# Mutating an antibody Fv against human PPT2

The target is human lysosomal thioesterase PPT2: SYKPVIVVHGLFDSSYSFRHLLEYINETHPGTVVTVLDLFDGRESLRPLWEQVQGFREAVVPIMAKAPQGVHLICYSQGGLVCRALLSVMDDHNVDSFISLSSPQMGQYGDTDYLKWLFPTSMRSNLYRICYSPWGQEFSICNYWHDPHHDDLYLNASSFLALINGERDHPNATVWRKNFLRVGHLVLIGGPDDGVITPWQSSFFGFYDANETVLEMEEQLVYLRDSFGLKTLLARGAIVRCPMAGISHTAWHSNRTLYETCIEPWLS

The starting Fv, numbered sequentially along each chain (H: heavy, L: light, with target residues unprefixed), is: VH: QVQLVQSGAEVKKPGSSVKVSCKASGGTFSSYAISWVRQAPGQGLEYLGWIIPIFGTANYNEKFKGRVTITADKSTSTAYMELSSLRSEDTAVYYCARVGYDSRGYEPFDYWGQGTMVTVSS VL: DVVMTQSPLSLPVTLGQPASISCRSSQSLVYSDGNTYLYWFQQRPGQSPRRLIYKVSNRDSGVPDRFSGSGSGTDFTLKISRVEAEDVGVYYCMQGTHWPYTFGQGTKLEIK

Folding the sequences together gives this model.
Amino acid sequence: SYKPVIVVHGLFDSSYSFRHLLEYINETHPGTVVTVLDLFDGRESLRPLWEQVQGFREAVVPIMAKAPQGVHLICYSQGGLVCRALLSVMDDHNVDSFISLSSPQMGQYGDTDYLKWLFPTSMRSNLYRICYSPWGQEFSICNYWHDPHHDDLYLNASSFLALINGERDHPNATVWRKNFLRVGHLVLIGGPDDGVITPWQSSFFGFYDANETVLEMEEQLVYLRDSFGLKTLLARGAIVRCPMAGISHTAWHSNRTLYETCIEPWLS
Amino acid sequence: QVQLVQSGAEVKKPGSSVKVSCKASGGTFSSYAISWVRQAPGQGLEYLGWIIPIFGTANYNEKFKGRVTITADKSTSTAYMELSSLRSEDTAVYYCARVGYDSRGYEPFDYWGQGTMVTVSS
Amino acid sequence: DVVMTQSPLSLPVTLGQPASISCRSSQSLVYSDGNTYLYWFQQRPGQSPRRLIYKVSNRDSGVPDRFSGSGSGTDFTLKISRVEAEDVGVYYCMQGTHWPYTFGQGTKLEIK
Repeated sequence: SYKPVIVVHGLFDSSYSFRHLLEYINETHPGTVVTVLDLFDGRESLRPLWEQVQGFREAVVPIMAKAPQGVHLICYSQGGLVCRALLSVMDDHNVDSFISLSSPQMGQYGDTDYLKWLFPTSMRSNLYRICYSPWGQEFSICNYWHDPHHDDLYLNASSFLALINGERDHPNATVWRKNFLRVGHLVLIGGPDDGVITPWQSSFFGFYDANETVLEMEEQLVYLRDSFGLKTLLARGAIVRCPMAGISHTAWHSNRTLYETCIEPWLS
Repeated sequence: QVQLVQSGAEVKKPGSSVKVSCKASGGTFSSYAISWVRQAPGQGLEYLGWIIPIFGTANYNEKFKGRVTITADKSTSTAYMELSSLRSEDTAVYYCARVGYDSRGYEPFDYWGQGTMVTVSS
Repeated sequence: DVVMTQSPLSLPVTLGQPASISCRSSQSLVYSDGNTYLYWFQQRPGQSPRRLIYKVSNRDSGVPDRFSGSGSGTDFTLKISRVEAEDVGVYYCMQGTHWPYTFGQGTKLEIK
């Protein structure tokens, strides 16, 4: 039989969004137990990411306990950050495939769907003013907001992303790296037509430099220093990159070709 | 010039609810937090919670969670605080105050509303 | 919750003389960004609170230079170099580092 699959949704999302993904899994892997976690739905997805990690940890423990052979994670958008932190804080996780579905892994410097109606260009240049403060860090978007023009504020104020990336010292960093490295495969999915994740290469651990030129994963300090295990995983052959053009942000979990190409092979 | 104007005084019975408004003018409403603070007669200040209107979700002091709801209407630049299941000890002046930075150098808590007296009579 | 303790709670002062108000927090107020989110407010009788000092020592626009703030970590002080009649009121410190944000008890400044 197939390993159970756990699905973690993104910002302003709910379990219903994954109905097509569930259909695809059932067709190709009949009998697979798929659990779409129904936590922090809608506006609750704005809760601090560490609070979400705690809640999702509590939900996944019994699922993992019932599946000693392992489980797979499919984590969408903001959910991919929750999942990566989860893999870092759990010393007893049994995740084989961590499938990151268009997630802002190196941060976000652009509008989410929620912000598009607020004159997006002027807002992205100003969000640092509230995000890099204790008030702003109480909201999930600010936990991974990464303004390349205020990188020193990001490094000092981020309560989540700078910590799980090892960009700021933390007493648990060594343990978090060890735990994350227990994953069997890291499957990175995203593409240039996403329209929300900015830069879209954040889904592949790329990000802007101060001139808004994208540096790829292998050019990032966190990779070069192997801060949380990316270099080690790549050297093991455990990182799978699956870019796909032509898919908008809300369509990643409802595109059959994307599923068959990028997800299906990793659901053993 | 930033200005915060609150709704008028209210007299309420125990067990009812009150909704206080805070209208902001001047500055950029969406890029600030609006905080709610109360002061019982002859007492100090107590923080209720706050909202960043662009995100539309509030943070509450645990003491009041379940009884307080803080919202914002970006189209009217107005924040609201609603307190339910009122008790006599909820009698206080309720203030809104601005929190955040802008391009003109303003700092947190730089503007307070005039206060709204809420009296809960037994 | 972080406890903010002010001293004294009542401060009678002769006009023209200095005044000093102490505020102590139960935890460090230094945030991960290196800033210390400690504020001082003045509430004159019958009025809303008014910010005097933000982030320990920065005087707000329109606040007279006789007001100054100092301190670090857990210990903070508001000083008035020469008290004037208009300074009568209650002074509060507040921390904005640790949610929920909390105020000191207040220090009532009165003219002798």

All structures and binding outcomes here are computed predictions, not measurements.

## 1. H:S31→Y / H:W50→Y

H:S31, in CDR-H1, only grazes I130, while H:W50, in CDR-H2, lies against W135, E138 and F139. After both mutations, the binder likely binds far more tightly, and this variant becomes the running best.

H:Y31 reaches M123 and N126. H:Y50 still meets W135 and F139 and adds a hydrogen bond to the W135 backbone. Tyrosine may suit this site by pairing an aromatic ring with a hydroxyl, but this variant cannot divide the credit between its mutations.

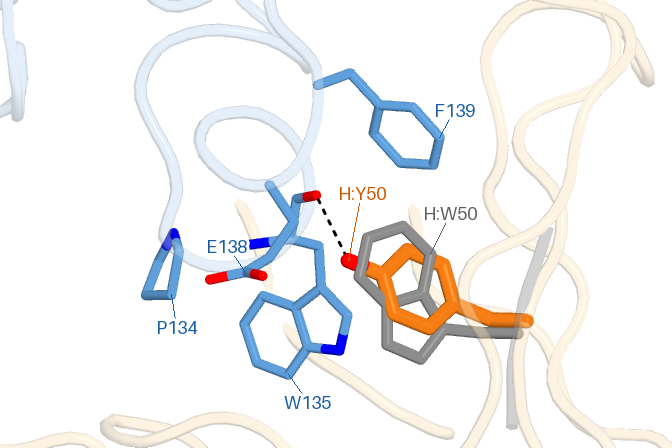
H:W50→Y beside W135, E138 and F139, with the old side chain gray, the new one orange and target residues blue. Only one of the repeated predictions is pictured each time, with dashes for its possible hydrogen bonds; the description keeps to bonds found in a majority of the models.

## 2. H:Y31→S / H:R104→Y / L:H98→E

H:Y31 touches M123 and N126; H:R104 (CDR-H3) and L:H98 (CDR-L3) make no lasting target contact. The prediction is a probable regression from the running best, which stands.

H:S31 meets F119 instead, and the other new residues stay off the target. Losing the ring could matter, but the cause is not isolated.

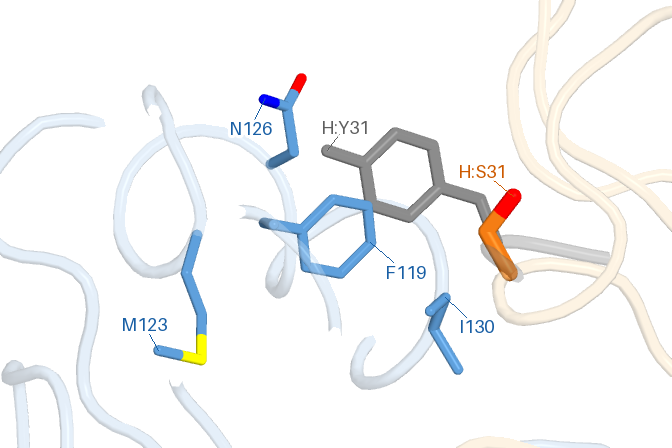
H:Y31→S with F119, M123, N126 and I130.

## 3. H:Y31→H / H:R104→Y

The tyrosine against M123 and N126 becomes a smaller ring, and the noncontacting H:R104 changes again. This variant is predicted to bind about as strongly as the running best and is set aside.

H:H31 retains M123 but not N126, and H:Y104 finds no partner. The N126 contact appears dispensable.

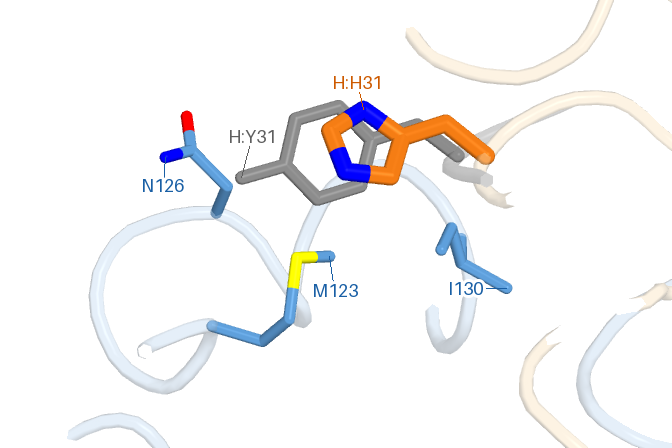
H:Y31→H with M123, N126 and I130.

## 4. H:Y31→D

Here the ring against M123 and N126 alone is replaced. Once the mutation is made, the binder is expected to grip about as tightly as the running best, which stays.

H:D31 has no stable contact, although H:F55, H:K74 and H:Y106 pick up interactions. Either these compensate or the tyrosine contributes little.

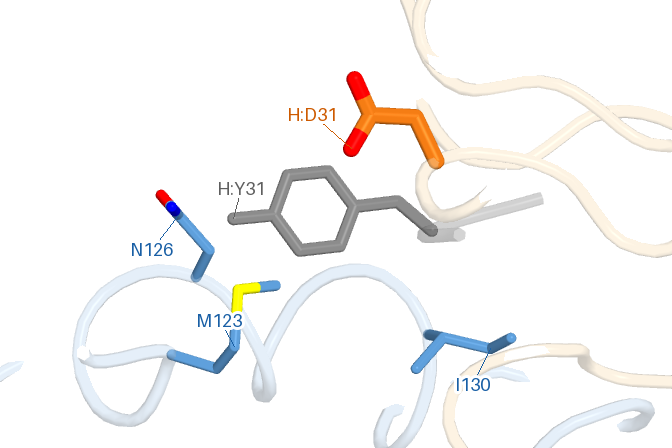
H:Y31→D with M123, N126 and I130.

## 5. H:Y31→S / L:H98→Y

Serine again replaces the ring beside M123 and N126, while the noncontacting L:H98 becomes tyrosine. The binder likely binds as before, and neither mutation is kept.

H:S31 brushes M123 and I130; L:Y98 does not engage. Tolerance of serine suggests that H:Y50 drives the gain in variant 1. It also casts suspicion on L:E98 in variant 2, though no contact explains that.

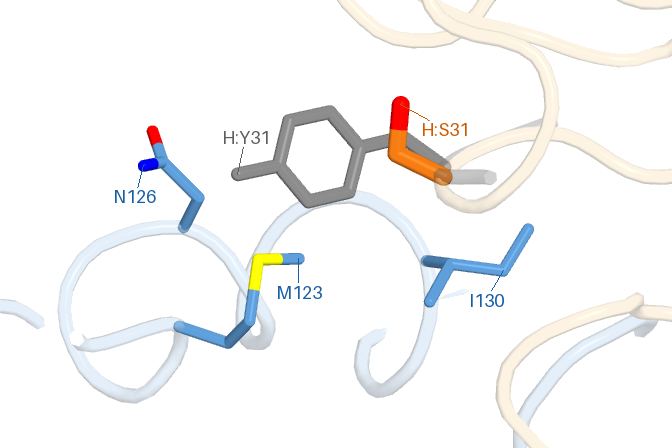
H:Y31→S with M123, N126 and I130.

## 6. L:Y101→F

L:Y101, in CDR-L3, rests on W135 and hydrogen-bonds to the P134 backbone. Removing its hydroxyl gives a predicted improvement on the running best and is carried forward.

L:F101 lies against both P134 and W135. Elsewhere H:N59 gains a hydrogen bond to E138 and H:Y106 meets I130, while H:Y31 leaves N126. Burying a hydroxyl costs its interactions with water, and the hydrogen bond may not repay that cost beside these largely nonpolar rings.

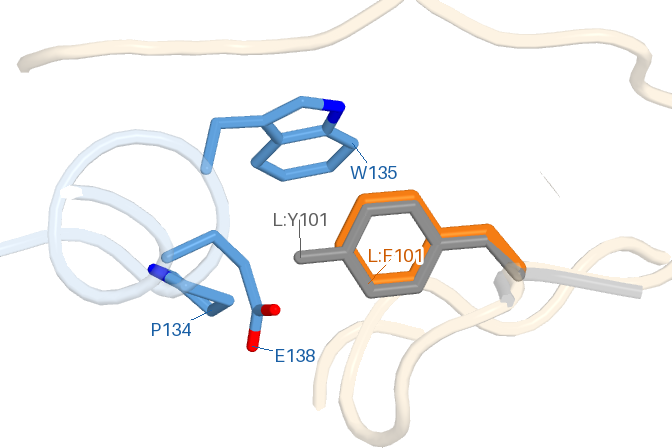
L:Y101→F with P134, W135 and E138.

## 7. H:Y31→D / H:N59→R / H:V99→G

H:Y31 touches M123, H:N59 (CDR-H2) hydrogen-bonds to R47 and E138, and H:V99 (CDR-H3) leans on W135. The variant is modelled to bind more strongly than the running best and replaces it.

H:D31 keeps the M123 contact and now forms a salt bridge with R129. H:R59 forms salt bridges with E51 and E138 and runs along P48 and F139, while H:G99 gives up W135. Charge pairing plausibly outweighs both that loss and the closeness of H:R59 to the positive R47, although no single mutation can be credited.

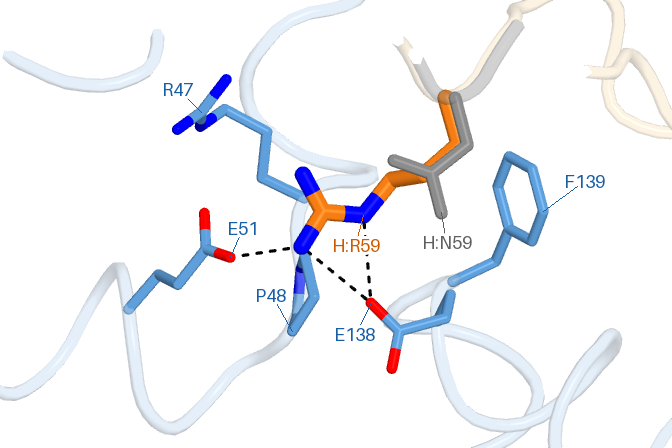
H:N59→R with R47, P48, E51, E138 and F139.

## 8. H:T57→G

H:T57, in CDR-H2, sits against R43, L46 and F139. Once its side chain is removed, the binder is expected to hold on about as tightly as the running best, so threonine stays.

H:G57 only skims those residues, and framework H:K74 gains a hydrogen bond to Y114. The threonine contacts seem minor or readily offset.

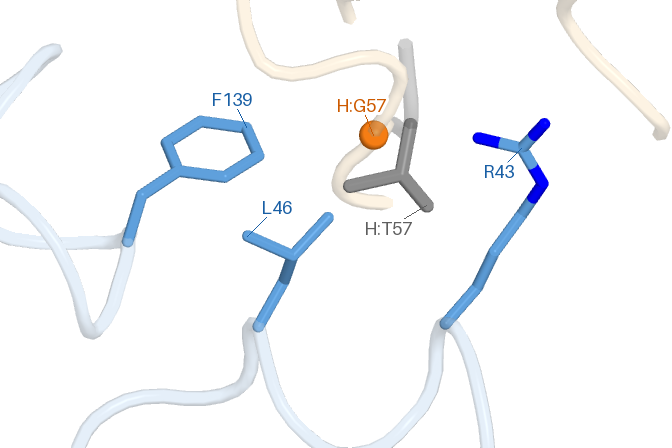
H:T57→G with R43, L46 and F139.

## 9. H:G100→S / H:R104→T

Neither CDR-H3 residue has a steady target partner. After these mutations, the binder likely binds as before, and the running best stands.

The replacements also stay off the target, which probably explains the tolerance. H:D31 loses its contact with M123 without evident cost.

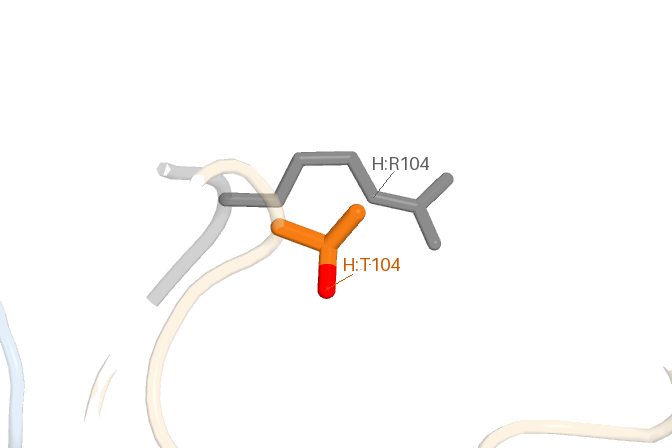
H:R104→T, with no target residue near enough to draw.

## 10. H:T57→G / H:E62→Q

H:T57 contacts R43, L46 and F139, whereas framework H:E62 has no regular partner. The prediction is essentially no change from the running best, and the pair is dropped.

Glycine again leaves only glancing contacts. H:Q62 does not engage, so the charge there seems unimportant.

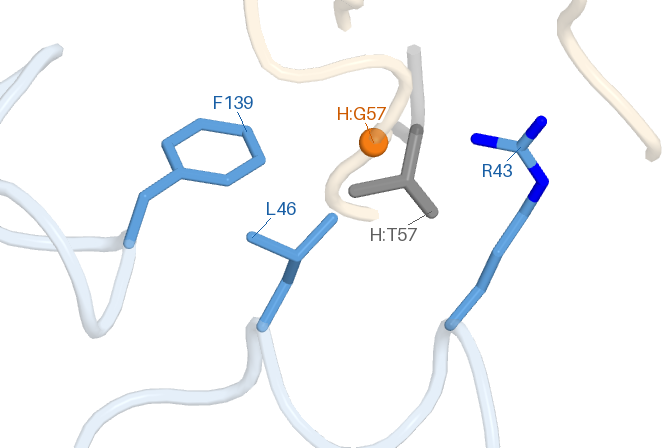
H:T57→G beside R43, L46 and F139.

## 11. L:Y31→G

L:Y31, in CDR-L1, rests on P134. The glycine variant is computed to bind about as strongly as the running best and is not adopted.

That contact disappears, but H:A33 meets W135, H:Y106 meets S133, and the H:F55 backbone hydrogen-bonds to R43. These gains may make up for the ring.

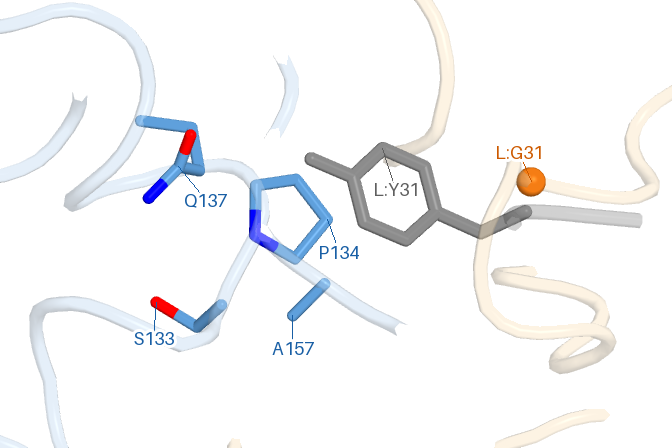
L:Y31→G with S133, P134, Q137 and A157.

## 12. H:T57→G / L:H98→K

H:T57 lies against R43, L46 and F139; L:H98 has no stable contact. Once both are mutated, the binder is expected to grip slightly more tightly, and this variant becomes the running best.

H:G57 grazes L46 and F139, and L:K98 finds no steady partner. Since glycine alone is neutral in variant 8, the small gain points to lysine or the combination. The contacts do not explain it.

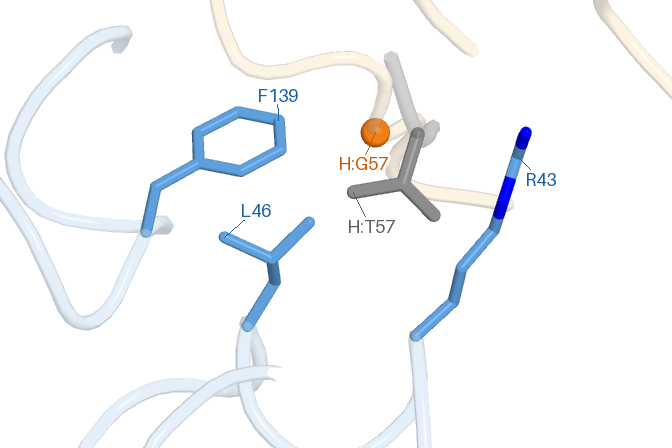
H:T57→G near R43, L46 and F139.

## 13. L:Y39→K

L:Y39, in CDR-L1, presses against W135. After the mutation, the binder likely binds slightly more loosely, so tyrosine is retained.

L:K39 hardly reaches W135. H:Y47, H:Y106 and L:M94 also lose contact with it, although L:Y37 gains one. A flexible, charged side chain probably makes a poorer wall around the indole than a ring does.

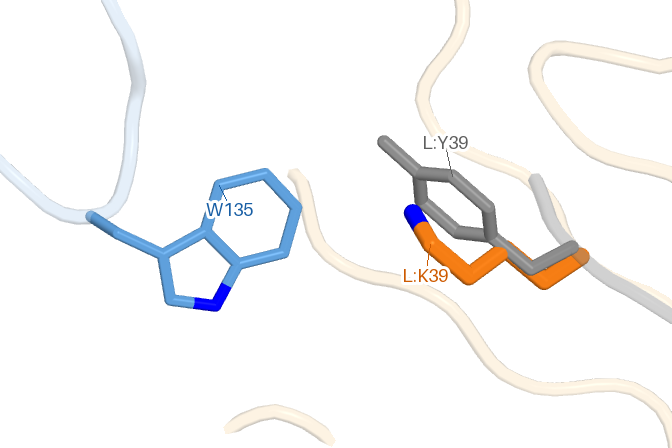
L:Y39→K beside W135.

## 14. H:G57→Q / H:G100→S / H:R104→T

H:G57 brushes L46 and F139, and the CDR-H3 pair has no lasting contact. The computed result is about level with the running best, which remains.

H:Q57 hydrogen-bonds to the R43 backbone and lies along R43, L46 and F139; H:S100 and H:T104 stay unengaged. W135 gains H:A33 as a neighbor but loses L:Y39. Extra contact from H:Q57 seems to buy little, as it does from threonine.

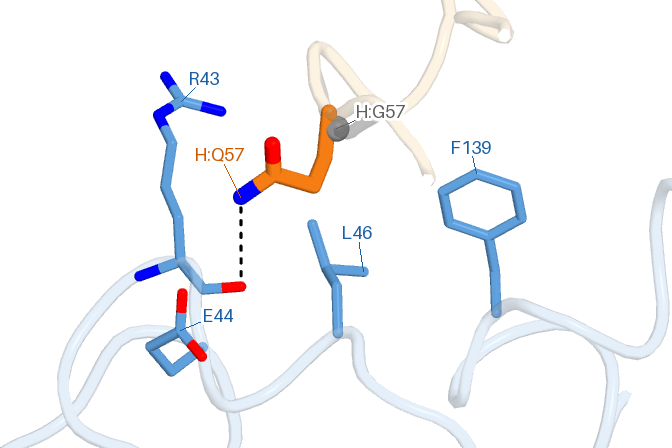
H:G57→Q with R43, E44, L46 and F139.

## 15. H:E62→Q / H:G100→S / H:R104→T

H:E62 now just reaches R47, while H:G100 and H:R104 lack partners. This variant is predicted to bind about as strongly as the running best and is not kept.

None of the new residues holds a target contact, suggesting that the fleeting approach to R47 matters little.

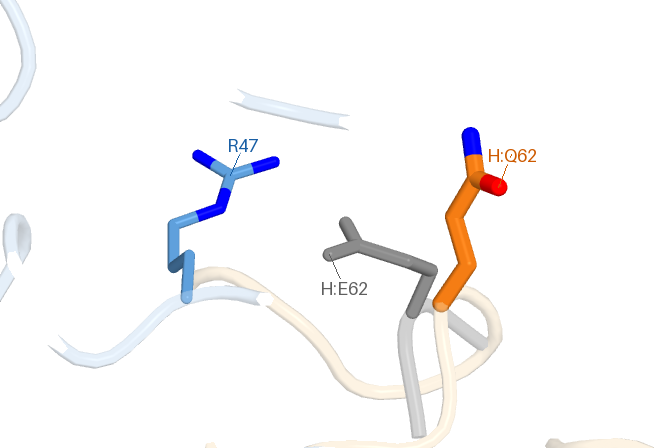
H:E62→Q near R47.

## The resulting design

Variant 12 is the overall best and is predicted to bind far better than the starting Fv. It carries H:S31→D / H:W50→Y / H:T57→G / H:N59→R / H:V99→G / L:H98→K / L:Y101→F.

Its sequence is: VH: QVQLVQSGAEVKKPGSSVKVSCKASGGTFSDYAISWVRQAPGQGLEYLGYIIPIFGGARYNEKFKGRVTITADKSTSTAYMELSSLRSEDTAVYYCARGGYDSRGYEPFDYWGQGTMVTVSS VL: DVVMTQSPLSLPVTLGQPASISCRSSQSLVYSDGNTYLYWFQQRPGQSPRRLIYKVSNRDSGVPDRFSGSGSGTDFTLKISRVEAEDVGVYYCMQGTKWPFTFGQGTKLEIK

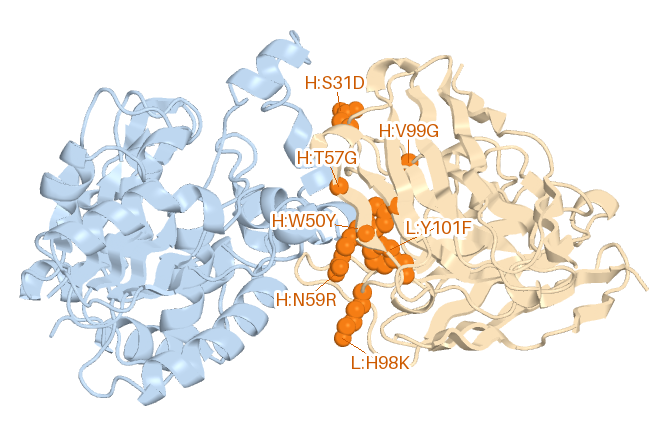
The final complex, with the target pale blue, the binder pale orange and side chains that differ from the start as orange spheres.

## What PPT2 wants from a binder

The predictions favor a largely aromatic enclosure around P134 and W135. It includes H:Y50, which hydrogen-bonds to the target backbone, L:F101, which does better without a hydroxyl, and L:Y39. Alongside it, the hydrophobic H:I52, H:I54 and H:F55 cover a patch that includes M123, L127, I130 and F139, although no variant tests them.

They also favor complementary charges, with H:R59 facing E51 and E138 and H:D31 facing R129, a benefit seen only together with H:G99. L:K98 may add a little. H:D31, H:G57 and H:R104 occupy tolerant positions, and mutations at H:E62, H:G100 and L:Y31 change little.

The predictions argue against lysine in place of L:Y39 and, less certainly, glutamate in place of L:H98. They favor matching the local chemistry over simply adding contacts or hydrogen bonds.